Design review: a two-helix minibinder against an InlB B-repeat-containing protein

The target is an InlB B-repeat-containing protein from Bacillaceae, possibly a single domain of it: MILYAKWDINSYTVHFNSNGGSQVADKTATYNSAITVPTTNRTGYTLVGWYKDAEGKVAWNFAKDRVTANTTICAKWVAIPAKPSNAKLTKSGKDAVKLTWSKVSGATGYEIVKSTSKTGTFSHLSSVTTTDYTNKGLSKGKTYYYKIRSYKMVGSQKIYGEWTSVMSIKL
The binder is a 76-residue minibinder, and its starting sequence is: QREEMMDILEEMEDELNRMIQRIQRRIARIEARIASRGGRDPYDRMMLAILKAMYSDLMTMRIIIQELREYLEELQ

Computed backbone of the complex, before any changes:
């Protein structure tokens, strides 16, 4: 009966095109159901998101979009930016440290983190678009630890690169 | 009001980006370990399931925040 076959048609295949990432199994979804975000990996890249089109123009909104037909959802990747080279710490007067590093091609900016312990928790210090930063208001005789990573903006999303080695300086 | 809300949303999105990247790297490590060891450790499978659920939720939250930021920009 045509009516009974309509119940069978209300199941759809969701295909995930990982675009060079690790394979994601197809999902069977009923009409008007939501799907969860799958995971996929691609060495040297980070996933921006999943898109309704191969060009990566219209995101699949996992909070709002519902499956209403067989569909293919495409991954969009961005290369992970390189870590900064030539990172240096120098004293800047009696109570400050100047950080300098080389520009990373394609980076939007850099995140700097600081700790008073080599192995302790590093806290966010600043994000800058330049290749230097001066951390003021420090105490003489103390050792401060820093690391830096680049980031690239893709829309509103920050894509972080790898951290530099931990750097230290004793004022 | 709107500028304060935009600042909060930007900070939240940045924190989500950090968390998502960290979890993605952890998932990749566990998947590589399972592949090399034949998936015999039930602790690895349980941890992977937890991390994949967290990843999915964080990615969805980021989408919501991005939509809120777009909405607030359209109110100009």
């Amino acid at each position: 009966m045509i009516l009974y076959a309509k119940w069978d048609i209300n199941s759809y295949t969701v295909h995930f095109n990982s675009n060079g990432g690790s394979q994601v199994a197809d999902k069977t979804a009923t009409y008007n159901s939501a799907i969860t975000v799958p995971t996929t990996n691609r060495t040297g890249y980070t996933l921006v998101g999943w898109y309704k089109d191969a060009e990566g123009k219209v995101a699949w909104n996992f909070a709002k979009d519902r499956v209403t037909a067989n569909t293919t959802i495409c991954a969009k990747w961005v290369a992970i930016p390189a870590k900064p080279s030539n990172a240096k710490l120098t004293k800047s007067g009696k109570d400050a440290v100047k950080l300098t590093w080389s520009k990373v091609s394609g980076a939007t900016g850099y995140e700097i983190v600081k700790s008073t312990s080599k192995t302790g928790t590093f806290s966010h210090l600043s994000s800058v678009t330049t290749t230097d930063y001066t951390n003021k208001g420090l105490s003489k005789g103390k050792t401060y630890y820093y690391k830096i990573r680049s980031y690239k903006m893709v829309g509103s999303q920050k894509i972080y690169g790898e951290w530099t080695s931990v750097m230290s300086i004793k004022l | 009001q709107r500028e304060e809300m935009m600042d909060i949303l930007e900070e939240m999105e940045d924190e989500l980006n950090r968390m998502i990247q960290r979890i993605q790297r952890r998932i990749a490590r566990i998947e590589a370990r399972i592949a090399s060891r034949g998936g015999r450790d039930p602790y690895d499978r349980m941890m992977l399931a937890i991390l994949k659920a967290m990843y999915s939720d964080l990615m969805t939250m980021r989408i919501i925040i991005q939509e809120l930021r777009e909405y607030l920009e359209e109110l100009q």
Structures and effects alike are computed, not measured: each effect comes from comparing how a structure prediction model scores the interfaces.

The first variant carries Q21L and Q66H. In the starting design, Gln21 on helix 1 lies against the target's Tyr160 and hydrogen-bonds to that residue's backbone, while Gln66 on helix 2 only lightly meets the target's Ser156 and Gln157. The modelled interface deteriorates sharply, and the starting design stays the running best. The model no longer places the binder with confidence, so no new contacts can be read. One likely factor is that leucine's side chain cannot form the hydrogen bond glutamine made, but the two mutations are not separated.

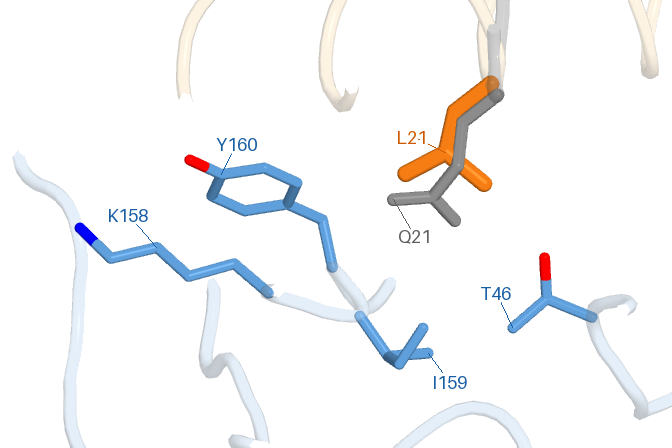
Q21L laid onto the earlier design's pose, near target residues Thr46, Lys158, Ile159 and Tyr160 (old side chain gray, new one orange, target blue). These views use one predicted model apiece and draw its polar contacts as dashes; the text counts only contacts that most of the models share.

The next variant combines D14I, M59L, T60Y and R62K. Asp14 on helix 1 forms a salt bridge with the target's Lys158 and a hydrogen bond to Tyr160. On helix 2, Met59 covers the target's Val37, Thr60 sits on Ala63, and Arg62 hydrogen-bonds to Gln157. Together the mutations are predicted to impair binding severely, and they are dropped. Again the binder has no reliable placement. Isoleucine cannot keep the charge pairing with Lys158, which may contribute, though any of the four could be responsible.

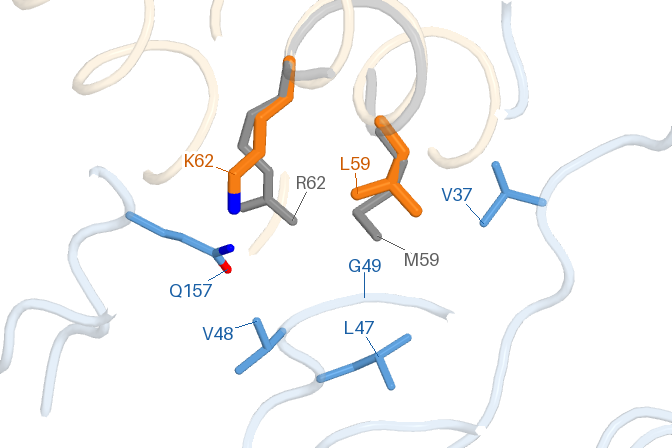
R62K and M59L laid onto the earlier design's pose, near target residues Val37, Leu47, Val48, Gly49 and Gln157.

A single mutation follows, E13Y. Glu13 on helix 1 touches the target's Ser156 and hydrogen-bonds to it. The variant is expected to enhance affinity by a large margin, and E13Y is carried forward in the new running best. Tyr13 now rests on both Ser156 and Gln157 of the target. Elsewhere, Gln21 gains contact with the target's Thr46 and a hydrogen bond to the backbone of Lys158, while Asp14 keeps its salt bridge to Lys158 but packs less closely. The likely reason is size: the broad aromatic ring covers more of the target than glutamate does.

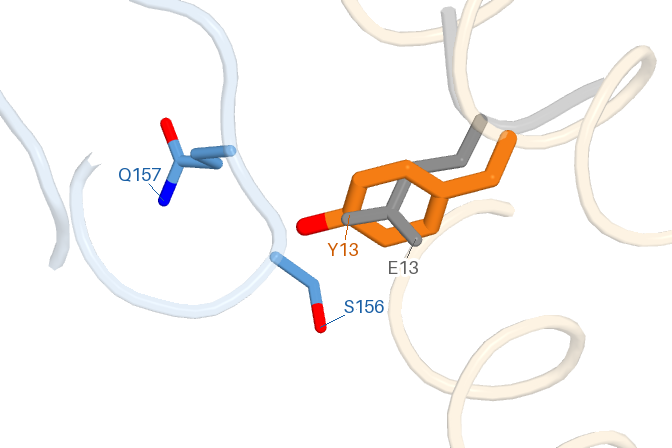
E13Y beside target residues Ser156 and Gln157.

Q24R comes next, also alone. Gln24 on helix 1 lies at the edge of contact with the target's Asn41, Thr46 and Leu47. Computed binding falls steeply, and glutamine stays. The model loses a confident placement, so Arg24's own contacts are unknown. Arginine is longer than glutamine and charged, and the uncharged neighbours here offer it no obvious partner, which probably counts against it.

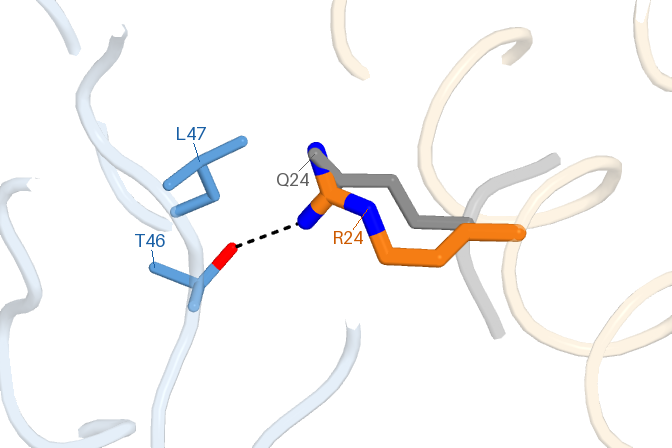
Q24R near target residues Thr46 and Leu47.

The following variant pairs Y13L with Q21W. In the running best, Tyr13 covers the target's Ser156 and Gln157; Gln21 touches Thr46 and Tyr160 and hydrogen-bonds to the backbones of Lys158 and Tyr160. This pair is predicted to impair binding plainly, so both residues are kept as they were. Leu13 retains only a slight contact with Ser156, and Trp21 only light ones with the target's Arg149, Tyr160 and Gly161. A new salt bridge from the binder's Arg25 to the target's Glu162 does not make up the difference. The lost contacts and hydrogen bonds fit the result, but the two mutations cannot be ranked.

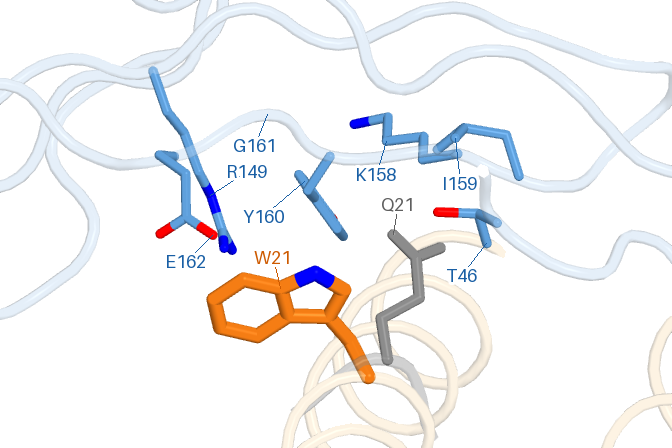
Q21W among target residues Thr46, Arg149, Lys158, Ile159, Tyr160, Gly161 and Glu162.

Two alanines are then tried together, S56A and M61A. Ser56 on helix 2 lightly meets the target's Thr36 and Val37, and Met61 has no steady contact with the target. The modelled interface holds level, and the running best is unchanged. Ala56 keeps the same light contacts, although the binder's Thr60 loses its packing on the target's Ala63. Removing side chains that do little at the interface would be expected to cost little.

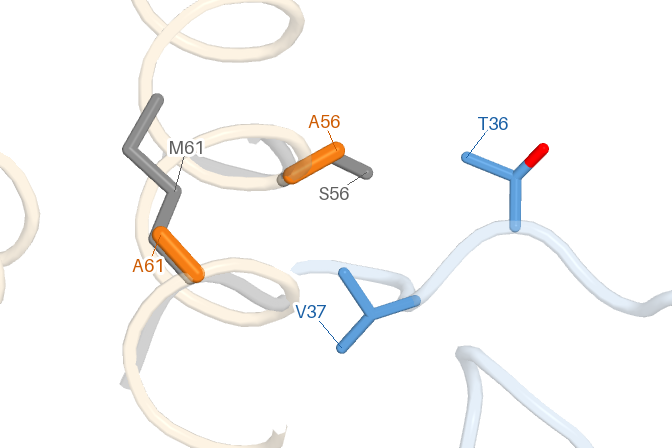
S56A and M61A, with target residues Thr36 and Val37.

Another pair is R62H with R69F, both on helix 2. Arg62 hydrogen-bonds to the target's Gln157, and Arg69 only grazes Ser156. Affinity is expected to drop heavily, and neither mutation is kept. No trustworthy placement remains to show what the new side chains do. Histidine is shorter than arginine and may not reach Gln157 as well, but R69F could equally be the cause.

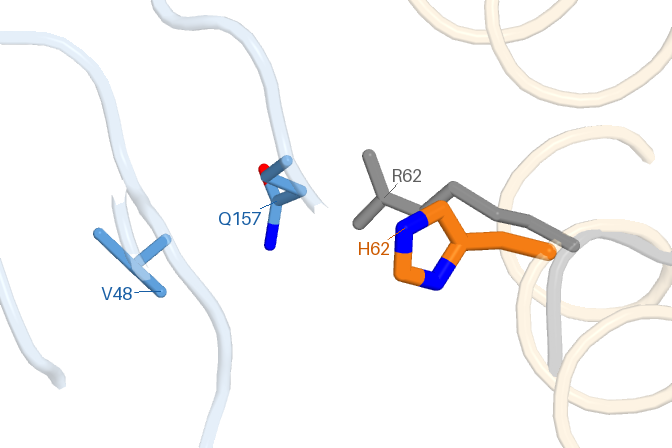
R62H laid onto the earlier design's pose, near target residues Val48 and Gln157.

S56A is now tested by itself, from the same light contacts with the target's Thr36 and Val37. Predicted binding is essentially unchanged, and serine stays. Ala56 touches the same two residues, and Thr60 again loses its packing on Ala63. Serine and alanine are similar in size, which probably explains why the exchange matters so little.

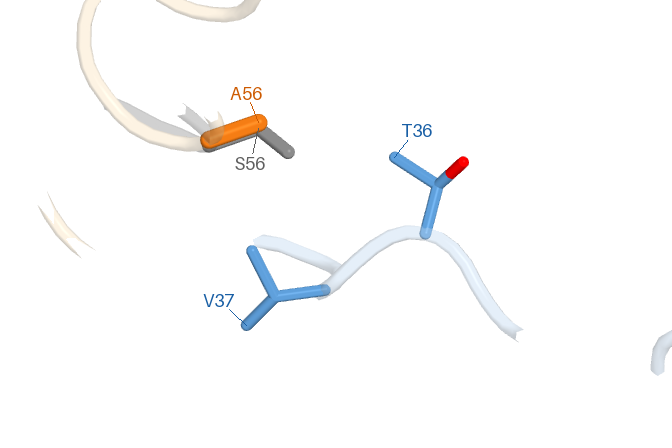
S56A alone, with target residues Thr36 and Val37.

The next variant joins D14Q and I63Y. Asp14 holds its salt bridge with the target's Lys158, and Ile63 on helix 2 nestles against Asn61 and Phe62. The modelled interface deteriorates clearly, and the running best stands. The binder shifts on the target. Gln14 now lies on Tyr160, while Tyr63 stays on Phe62 and hydrogen-bonds to the backbone of Trp50. The salt bridge is gone, as uncharged glutamine cannot form one, and this may outweigh what Tyr63 gains; the shift makes any finer reading unsafe.

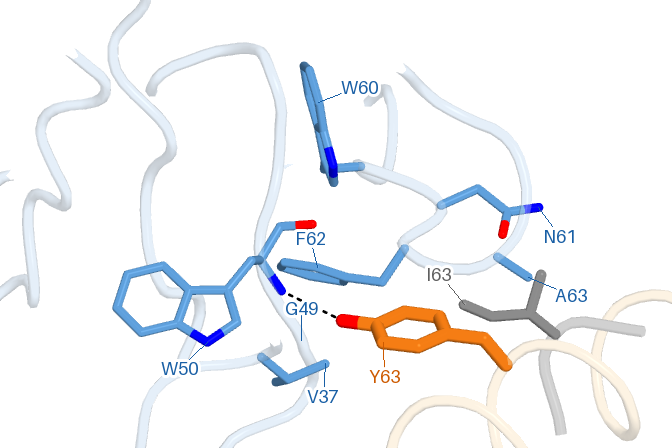
I63Y among target residues Val37, Gly49, Trp50, Trp60, Asn61, Phe62 and Ala63.

I8R and T60V are introduced together. Ile8 on helix 1 has no steady contact with the target, whereas Thr60 sits on the target's Ala63. This variant is predicted to improve binding clearly, and both mutations are carried forward. Arg8 still touches nothing on the target, and Val60 still covers Ala63. Valine matches threonine in size but is less polar, which suits a nonpolar neighbour; even so, the contacts barely change, and I8R may share the credit.

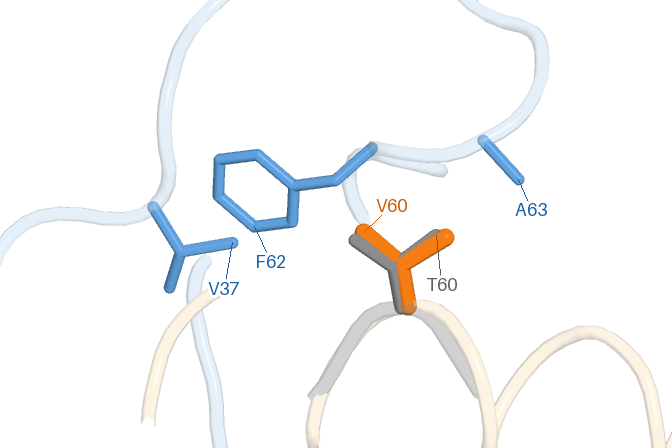
T60V beside target residues Val37, Phe62 and Ala63.

Four mutations follow: R25F, M59P, V60F and R62Y. Arg25 on helix 1 hydrogen-bonds to the backbone of the target's Tyr160 but lies near the like-charged Arg149. Met59 covers Val37, Val60 covers Ala63, and Arg62 touches and hydrogen-bonds to Gln157. The set is expected to reduce affinity drastically, and all four are discarded. The model finds no dependable placement. Proline tends to disrupt a helix, so M59P is a plausible contributor, but nothing here isolates it.

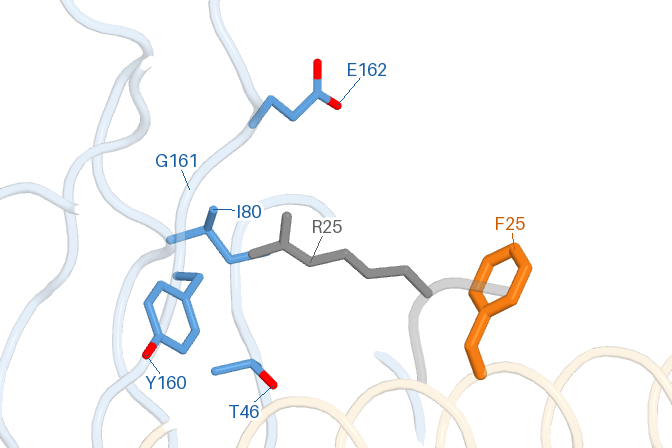
R25F near target residues Thr46, Ile80, Tyr160, Gly161 and Glu162.

S56A returns, now on the background that includes Val60. Ser56 still has only light contact with the target's Thr36 and Val37. Once more the computed effect is negligible, and serine remains. Ala56 keeps a light touch on Val37 alone. The small change in size and polarity again seems to matter little.

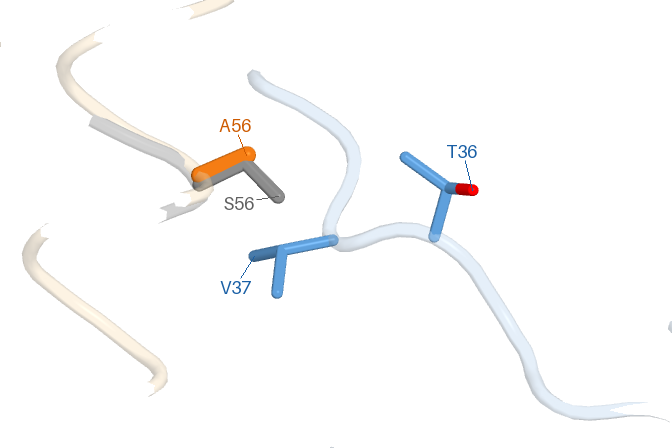
S56A on the updated background, with target residues Thr36 and Val37.

The next variant brings R18D, I23L, D41N and M59Y. Arg18 on helix 1 pairs with the target's Glu111 and lies against His124 and Tyr160; Met59 covers Val37. Ile23 and the loop residue Asp41 have no steady contact with the target. Binding is predicted to improve clearly, and all four mutations join the running best. Asp18 now forms a salt bridge with the target's Arg149 and still meets Tyr160. Tyr59 reaches Val37, Trp50 and Phe62 and hydrogen-bonds to the backbone of Trp50. Opposite charge at 18 and a larger aromatic at 59 both fit the gain, but their shares are unknown.

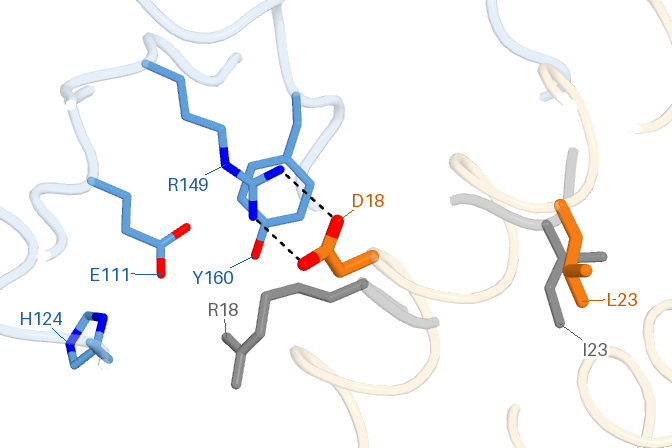
R18D and I23L, with target residues Glu111, His124, Arg149 and Tyr160.

R37D reverses a charge near the end of helix 1, where Arg37 has no steady contact with the target. The modelled interface stays about the same, and arginine is retained. Asp37 makes no steady contact either, so the change probably falls too far from the target to matter.

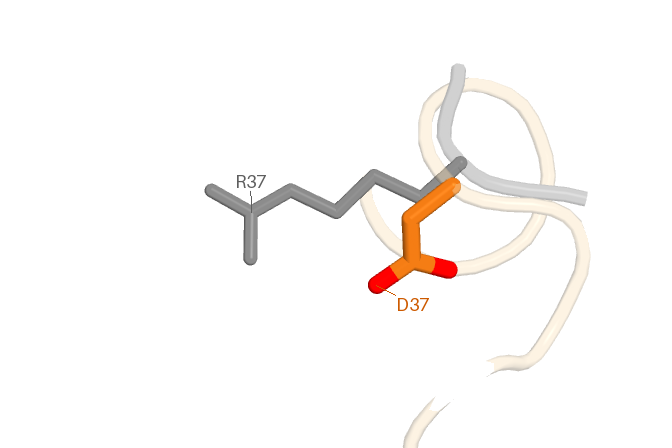
R37D, with no target residue close enough to be drawn.

E11R also reverses a charge on helix 1, and Glu11 likewise has no steady contact with the target. Predicted affinity barely moves, and glutamate stays. Arg11 remains clear of the target; Tyr13 picks up a hydrogen bond to Ser156, without a visible benefit overall.

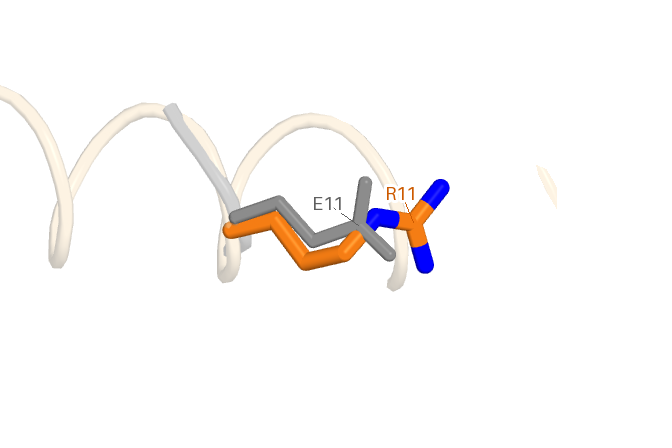
E11R, with no target residue close enough to be drawn.

L58K places a charge on helix 2 where Leu58 has no steady contact with the target. The variant is predicted to bind about as well as the running best, which is left as it is. Lys58 finds no target partner, consistent with a position that faces away from the interface.

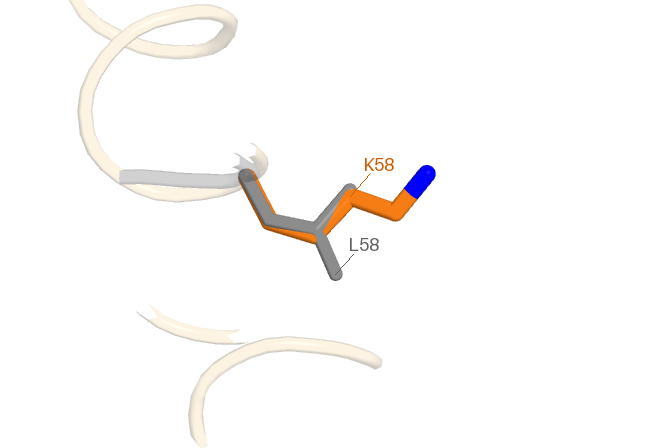
L58K, with no target residue close enough to be drawn.

The overall best is therefore the variant that added R18D, I23L, D41N and M59Y to E13Y, I8R and T60V, and it is predicted to bind far better than the starting design: QREEMMDRLEEMYDELNDMIQRLQRRIARIEARIASRGGRNPYDRMMLAILKAMYSDLYVMRIIIQELREYLEELQ

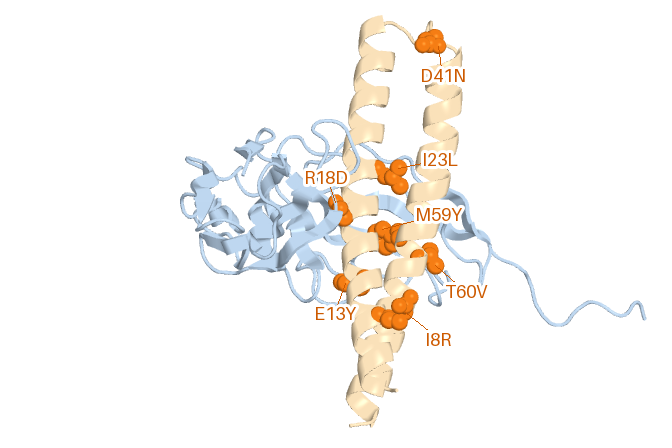
The whole final complex, with the target pale blue, the binder pale orange, and the side chains that differ from the start shown as orange spheres.

What this target wants, as far as the predictions go, is two helices with distinct roles. On helix 1, position 13 favors a tyrosine against Ser156, the best-supported lesson because E13Y was tested alone. Position 14 favors an aspartate facing Lys158, and position 18 appears to suit one facing Arg149. Position 21 favors glutamine, which hydrogen-bonds to the backbones of Lys158 and Tyr160; leucine and tryptophan both appear only in weaker variants, each with a second mutation. Position 24 should avoid arginine, a result seen in isolation.

On helix 2, position 59 seems to want a tyrosine over Val37, Trp50 and Phe62, and position 60 a compact valine on Ala63, since tyrosine and phenylalanine there occur only in failing combinations. Arginine at 62, bonded to Gln157, and isoleucine at 63, against Asn61 and Phe62, are also best kept, though their replacements were never tested alone. Serine or alanine serves equally at 56. Positions 11, 37 and 58 tolerate a change of charge but offer little to gain. The predictions favor matching the target's charges and covering its nonpolar patches, while avoiding swaps that give up hydrogen bonds or salt bridges already in place.